# Mutating a minibinder against a MerR family regulator

The starting design was a 76-residue helical minibinder set against a MerR family transcriptional regulator from the Terrabacteria group. Both the structures and the binding changes described here were computed, with each variant judged by its predicted interface rather than by experiment.

Target: MDAPPAMLTIGRLGRLAGVGTKTLRYYDHLGLVPPASRSPGGYRLYTPQTLARLEFIRRAKALGIALADIRRILAVRDEGRPPCAHVAALVSANLARVEAQLAHLERLRRDLRRLQWRLRRAVPAEPRSAEDCPCFALIQHPPTSRPGQHRRRDRAGRTSGRGRRSGQAGGQRADG

Starting binder: NRYARAFNRHNERLSDATILRIYRLYKRHALRGDVRRYRRAAARELPGFSRRERRELIDAYLYFFDRPYGLDHARR

In silico complex, binder last:
Amino acid sequence: MDAPPAMLTIGRLGRLAGVGTKTLRYYDHLGLVPPASRSPGGYRLYTPQTLARLEFIRRAKALGIALADIRRILAVRDEGRPPCAHVAALVSANLARVEAQLAHLERLRRDLRRLQWRLRRAVPAEPRSAEDCPCFALIQHPPTSRPGQHRRRDRAGRTSGRGRRSGQAGGQRADG
Amino acid sequence: NRYARAFNRHNERLSDATILRIYRLYKRHALRGDVRRYRRAAARELPGFSRRERRELIDAYLYFFDRPYGLDHARR
């Protein structure tokens, strides 16, 4: 009669870790979080040590580290080697990606501010027809400004006086 | 192994909240080298258990929580 290893079912592990059982099965499929053993009936069995592994995965995901990279980090640790240099490289790469995204969003913010300013000048407070509203033209042909150039103010602001509505808010919702 | 048997014998009597509190105490104390404080604090989380049951269960959790860090507090 074989003594079973220490047993947390997938359901109980999921409640303890705040992770859905579908996600835990997926993590097993990826080799990211394998069970410690299986019951005679084939059920996945975990131990309390899996809580630390899942906590690490959650924290690494929050830093924007991809699951494939998390798996590599954990594989290095599982082999008894320190993953510190690999982790440092991944953090640096993720920071660089975030900084590029911030620069892009800063440029978008500037573009939207310029459009807002031009719409306030170009669109009448009470437009009477579609012809009075240059919104499509202003969005299609935004004013040009070179990033990082501060030698001169924008020069010819030739406009027709119009509106106060911006065309579009830049924003993406991420489902996690 | 005896830690696995002790865990399996008592695990169903513990609420999920109690298990998580014991894990937090492990991180706060035992992982930082203060195993004695871990044992005392974890025992206070197990009021429905005998003294022997508490010792067995606290040692079982200590054993399993040590594994990812390469520690062996329960066998020492």

The binder's first helix lay along the target's N-terminal loop, where binder Phe7 packed and binder Asn8 and Asn11 hydrogen-bonded to the backbone. From the second helix, Asp16 formed salt bridges with target Arg12 and Arg15, Ile19 and Leu20 covered target Leu16, and Tyr23 and Lys27 engaged target Glu55. The fourth helix rested on target Pro48 and Gln49.

## Trial 1

Binder Tyr23 was mutated to Phe and Phe64 to His, and the variant ranked far worse than the start. The model could not place it reliably on the target. Tyr23 had packed against target Leu51 and Ala52 and hydrogen-bonded to Glu55, a bond that Phe, with no hydroxyl, cannot make. This trial alone could not apportion the loss.

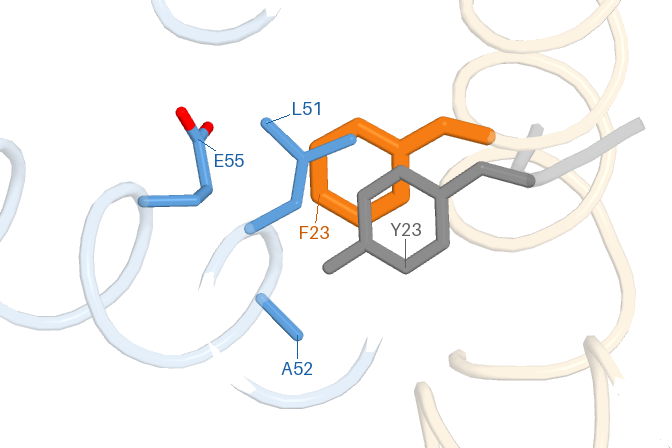
Binder Tyr23 to Phe beside target Leu51, Ala52 and Glu55, with the old side chain gray, the new one orange and target residues blue. Dashes in these pictures mark polar contacts in a single prediction; the discussion ignores those that don't recur across predictions.

## Trial 2

Binder Phe64 to His, combined with Pro68 to Phe, gave a far better predicted binder. Pro68 had touched only target Gln49. Phe68 reached target Ala52, Arg53, Phe56, Leu74 and Arg77, and the binder backbone at 67 and 68 hydrogen-bonded to Arg77. His64 stayed on target Thr47 and Pro48. The broad new aromatic contact was the likeliest source of the gain, though it was not tested alone. Since His64 was tolerated here, suspicion for Trial 1 fell on Phe23. Both mutations were carried forward.

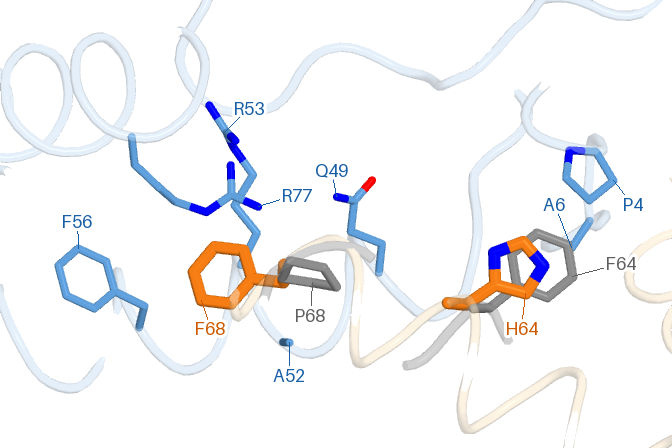
Binder Pro68 to Phe and Phe64 to His, with target Gln49, Ala52, Arg53, Phe56 and Arg77.

## Trial 3

With binder Ala4 changed to Ile and Tyr63 to Gly, computed binding stayed about level. Ala4 had packed on target Pro4, and Tyr63 had only grazed target Ala3. Neither replacement made a lasting contact, suggesting that these peripheral positions contributed little. The best design so far was retained.

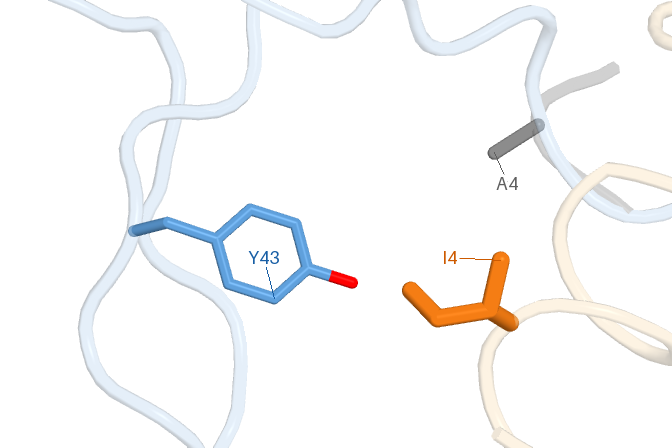
Binder Ala4 to Ile, with the old binder laid onto the new pose and target Tyr43 drawn.

## Trial 4

Mutating binder Asn1 to Asp and Asp16 to Arg made the design far less likely to bind, by the model. Asn1 had scarcely met the target, but Asp16 had paired with target Arg12 and Arg15. Arg16 lost both salt bridges, although it hydrogen-bonded to the backbone of target Arg15. Placing a positive charge beside two arginines probably accounted for the drop, and the variant was discarded.

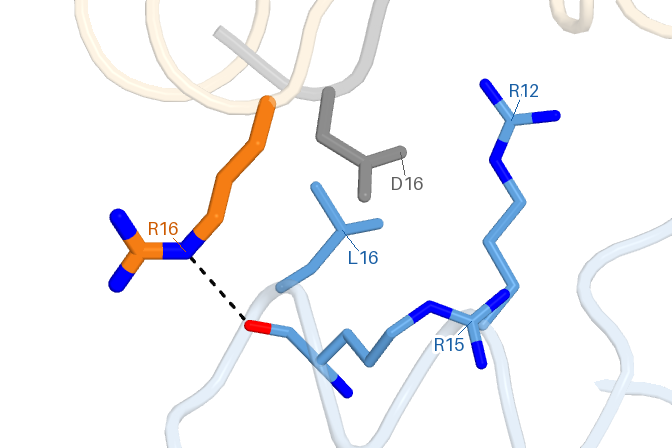
Binder Asp16 to Arg, with target Arg12, Arg15 and Leu16.

## Trial 5

Binder Glu45 to Ala and Tyr61 to Leu together ranked better than the best design so far. Position 45, in the third helix, had no regular target contact in either form, and Leu61 packed on target Pro48 just as Tyr had. The contacts therefore did not explain the gain. Ala and Leu both favor helices, which may have helped. Both were kept as the basis for subsequent trials.

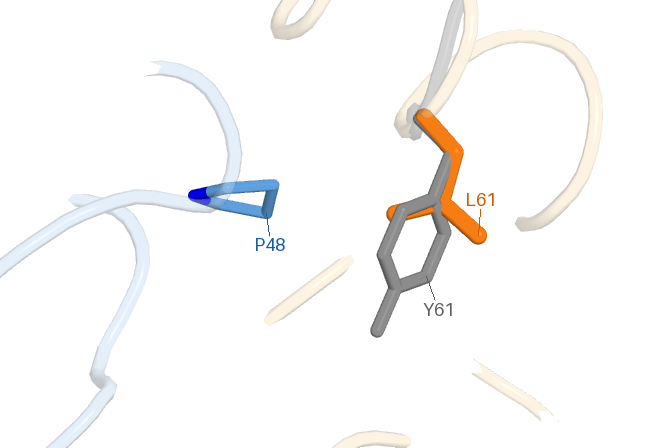
Binder Tyr61 to Leu, with target Pro48.

## Trial 6

Computed binding fell sharply when binder Ala4 became Pro and Asp16 became Ser. Ser16 still touched target Leu16 but had no charge to offer Arg12 and Arg15. The new proline lost alanine's contact with target Pro5, and binder Asn8 lost its hydrogen bond to that residue. Either the missing salt bridges or a disturbed first helix could have been responsible.

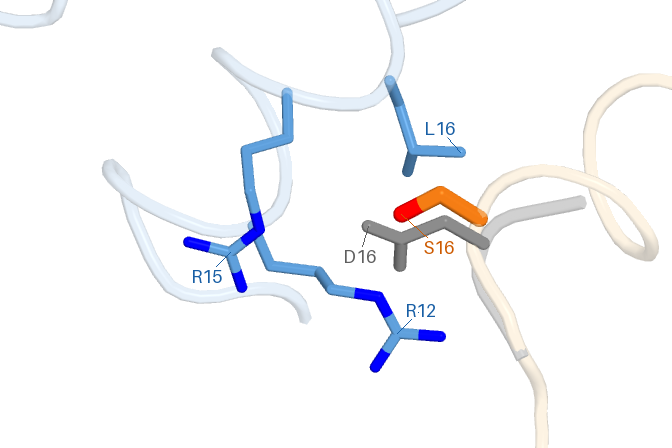
Binder Asp16 to Ser, with target Arg12, Arg15 and Leu16.

## Trial 7

The variant carrying binder Ala4 to Ile and Lys27 to Leu was expected to be a weaker binder. Ile4 packed on target Pro4 instead of Pro5. Leu27 gave up the salt bridge with target Glu55, and binder Tyr23 lost its hydrogen bond to the same glutamate. Ile4 had seemed harmless in Trial 3, so Lys27 was probably worth keeping, despite lying near the like charge of target Arg59.

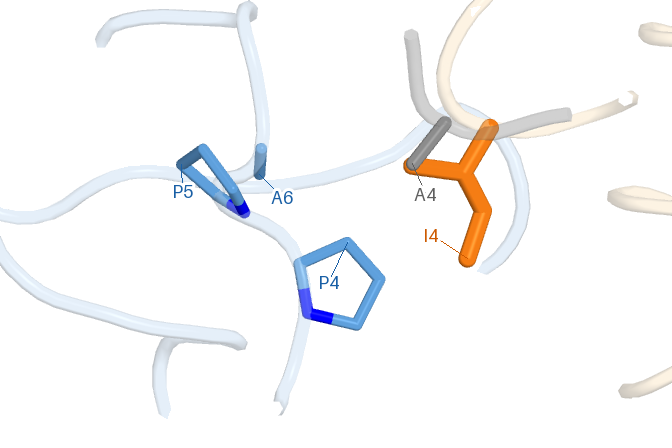
Binder Ala4 to Ile, with target Pro4, Pro5 and Ala6.

## Trial 8

Binder Leu14 to Asp with Phe65 to Met produced a much poorer predicted binder. Asp14 kept the backbone hydrogen bond to target Arg12, and Met65 still packed on target Pro48. The losses lay elsewhere: binder Tyr23 no longer hydrogen-bonded to target Glu55, and binder Leu61 left target Pro48. The original hydrophobic side chains may have helped hold the binder's helices in position.

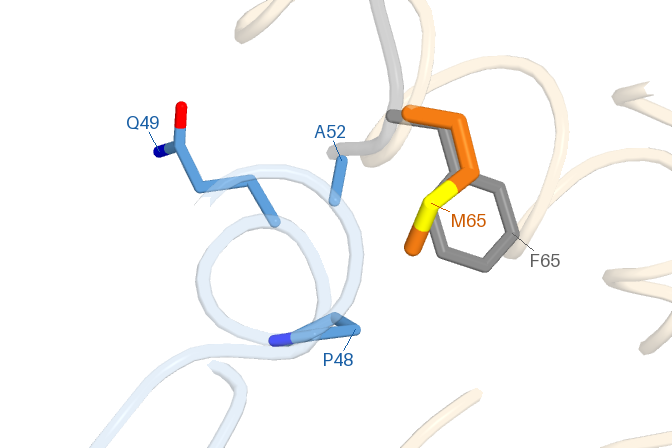
Binder Phe65 to Met, with target Pro48, Gln49 and Ala52.

## Trial 9

Changing binder Asn11 to Gly and Phe68 to Tyr ranked far worse. Gly11 kept only the backbone bond to target Arg12, losing the side-chain bonds to target Met7 and Arg12. Tyr68 gained a hydrogen bond to target Arg77 but lost contact with Phe56 and Leu74, and the backbone bond from binder Arg67 disappeared. The hydroxyl may have suited that hydrophobic patch poorly, while glycine may have loosened the first helix.

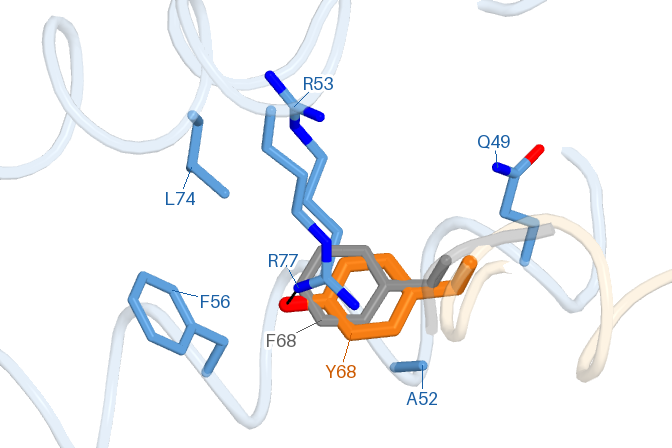
Binder Phe68 to Tyr, with target Gln49, Ala52, Arg53, Phe56, Leu74 and Arg77.

## Trial 10

After binder Leu14 was changed to Lys and Lys27 to Tyr, the design was much less likely to bind, by the model. No dependable arrangement of the complex emerged. Tyr27 could not replace the salt bridge with target Glu55, and Lys14 added positive charge near target Arg12, so either mutation was a plausible cause.

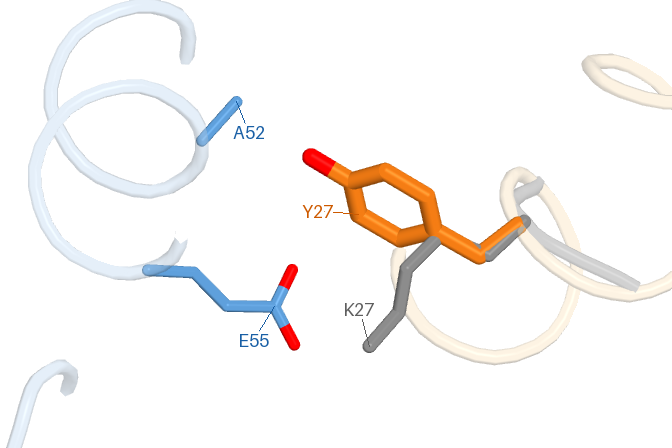
Binder Lys27 to Tyr, with the variant laid onto the earlier design's pose and target Ala52 and Glu55 drawn.

## Trial 11

Binder Arg67 to His and Phe68 to Leu sent computed binding far down. His67 preserved the packing on target Gln49 and the backbone bond to Arg77. Leu68 packed only on target Ala52 and Arg53, giving up Gln49, Phe56, Leu74 and Arg77. Hydrophobicity alone was apparently insufficient without the reach of the ring, although a cost from His67 could not be excluded.

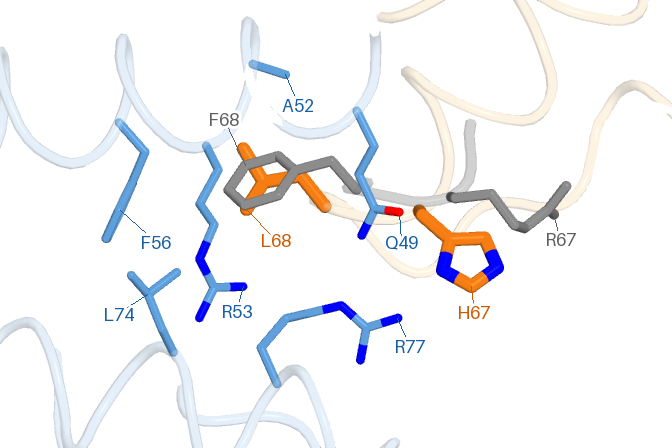
Binder Phe68 to Leu and Arg67 to His, with target Ala52, Arg53, Phe56, Leu74 and Arg77.

## Trial 12

Binder Asp16 to Glu, paired with Phe65 to Met, was expected to be a much weaker binder. Yet Glu16 retained both salt bridges to target Arg12 and Arg15, and Met65 remained on target Pro48, so their contacts offered no clear explanation. Met65 had also appeared in Trial 8, making it a suspect, but the longer acid could have contributed too.

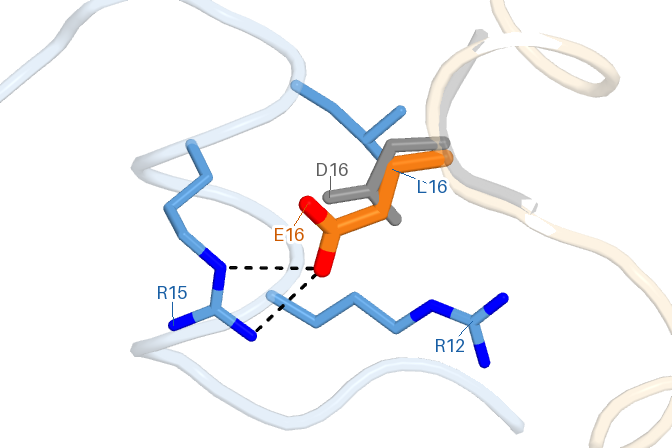
Binder Asp16 to Glu, with target Arg12, Arg15 and Leu16.

## Trial 13

Mutating binder Ala4 to Glu and Asn8 to Asp yielded a poorer predicted binder. Glu4 still packed on target Pro5, whereas Asp8 lost the hydrogen bonds to the backbone of target Pro5 and Met7 and merely brushed the loop. An amide can donate hydrogen bonds to backbone carbonyls and a carboxylate cannot, which may explain the decline.

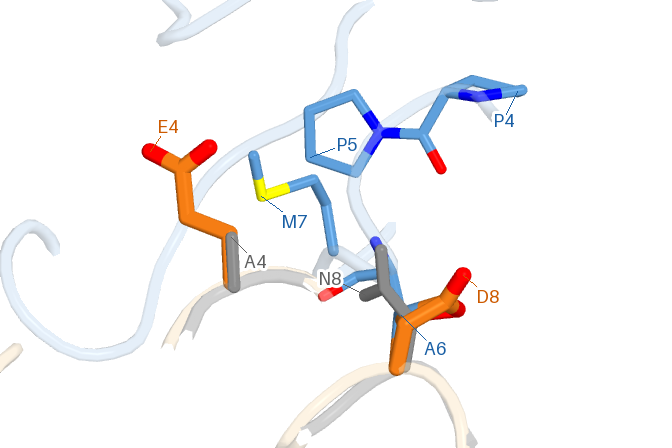
Binder Asn8 to Asp and Ala4 to Glu, with target Pro4, Pro5, Ala6 and Met7.

## Trial 14

The combination of binder Asp16 to Pro and Leu61 to Val ranked far worse. The model found no convincing placement for it. Proline removed the charge facing target Arg12 and Arg15, and valine offered a shorter, less helix-friendly side chain beside target Pro48. Their effects could not be separated.

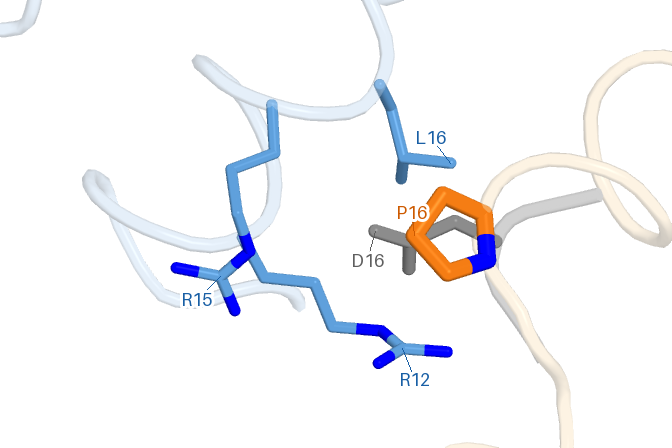
Binder Asp16 to Pro, with target Arg12, Arg15 and Leu16.

## Trial 15

Computed binding went down with binder Asn8 to Asp and Leu61 to Phe. This time Asp8 packed along the loop and kept a bond to the backbone of target Met7, but the bond to Pro5 was again missing. Phe61 still touched target Pro48. The result fitted a preference for the amide at 8, and possibly for Leu over a ring at 61.

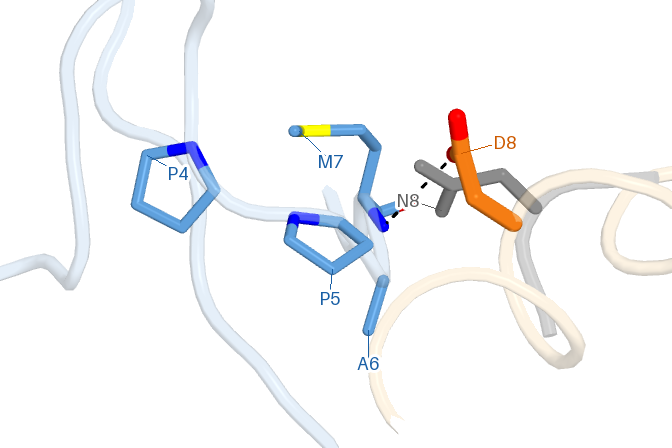
Binder Asn8 to Asp, with target Pro4, Pro5, Ala6 and Met7.

## Trial 16

Methionine in place of both binder Leu14 and Phe68 made the design less likely to bind, by the model. Met14 kept the backbone bond to target Arg12. Met68 reached target Ala52, Arg53 and Phe56 but no longer packed on Gln49, Leu74 or Arg77. Like Tyr and Leu, it covered less of the patch than Phe, which probably contributed to the loss.

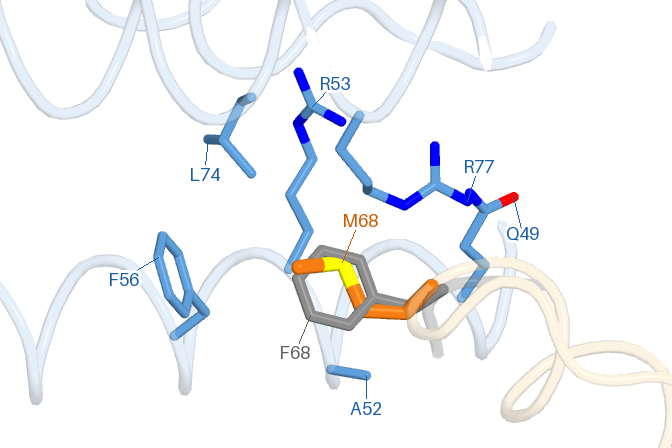
Binder Phe68 to Met, with target Gln49, Ala52, Arg53, Phe56, Leu74 and Arg77.

## Trial 17

Binder Asn11 to Val and Tyr69 to Phe left the ranking essentially unchanged. Val11 traded side-chain hydrogen bonds for packing on target Met7, keeping the backbone bond to Arg12. Phe69 settled against target Ala52, while binder Asn8 lost its bond to target Met7. The added packing may have offset the lost bonds, so Asn11 did not appear indispensable. Neither mutation was adopted.

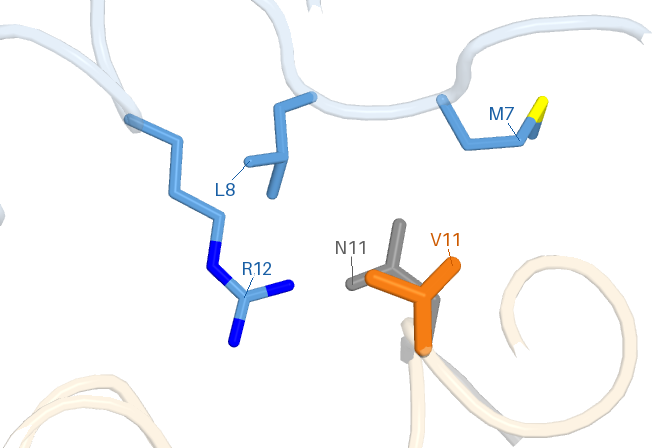
Binder Asn11 to Val, with target Met7, Leu8 and Arg12.

## Trial 18

Binder Phe7 to Lys and Leu14 to Tyr gave a far poorer predicted binder. Phe7 had packed among target Ala6, Leu8 and Pro48, and Lys7 held none of these contacts. The binder shifted, and its Asn8 lost both bonds to the target loop, although Tyr14 kept the backbone bond to target Arg12. Phe7 probably anchored the first helix, but Tyr14 may have shared the blame.

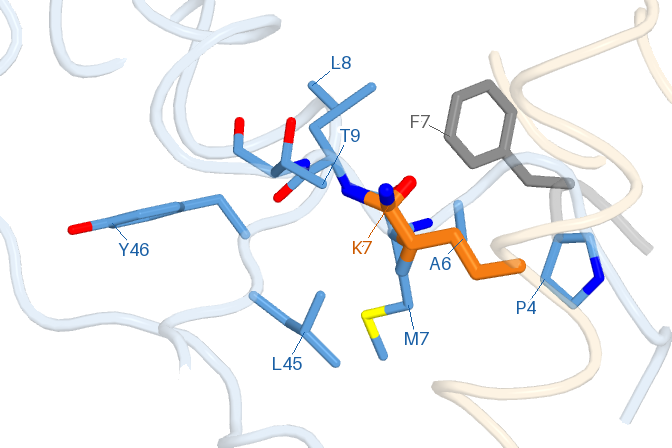
Binder Phe7 to Lys, with the old binder laid onto the new pose and target Ala6, Met7, Leu8, Leu45 and Tyr46 drawn.

## The final design

The best design overall came from Trial 5 and carried Glu45 to Ala, Tyr61 to Leu, Phe64 to His and Pro68 to Phe. It ranked far better than the start, and its interface was predicted with confidence.

Final binder: NRYARAFNRHNERLSDATILRIYRLYKRHALRGDVRRYRRAAARALPGFSRRERRELIDALLYHFDRFYGLDHARR

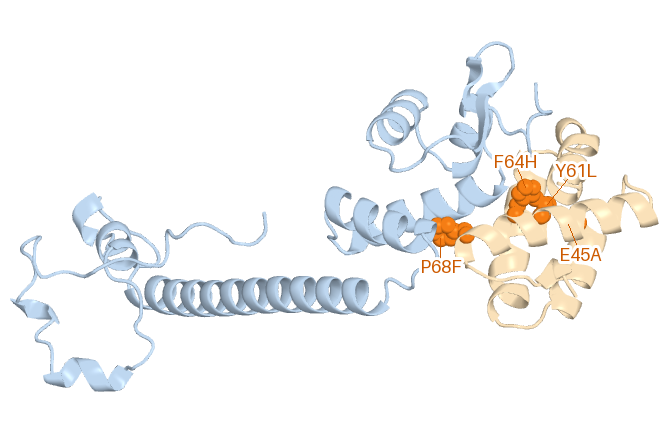
The final complex, with the target pale blue, the binder pale orange and side chains that differ from the start as orange spheres.

## What the target wants

Because mutations came in pairs, preferences at single positions remained inferences. The predictions favored Phe at binder position 68, spanning target Ala52, Arg53, Phe56, Leu74 and Arg77; variants with Tyr, Leu or Met there ranked lower. They also favored Asp16 opposite target Arg12 and Arg15, and Tyr23 and Lys27 around target Glu55. Binder Phe7 and the amide of Asn8 suited the target's N-terminal loop, while Leu61, His64 and Phe65 enclosed target Pro48. Binder Ile19 and Leu20 covered target Leu16 but were never varied.

The predictions argued against removing the charge at binder position 16 or 27, dropping the hydroxyl at 23, or introducing Lys at 7, Asp at 8 or Met at 65. Every variant that replaced binder Leu14 also ranked lower, even though it met the target only through its backbone. Binder positions 4, 11, 63 and 69 appeared to leave some room for change.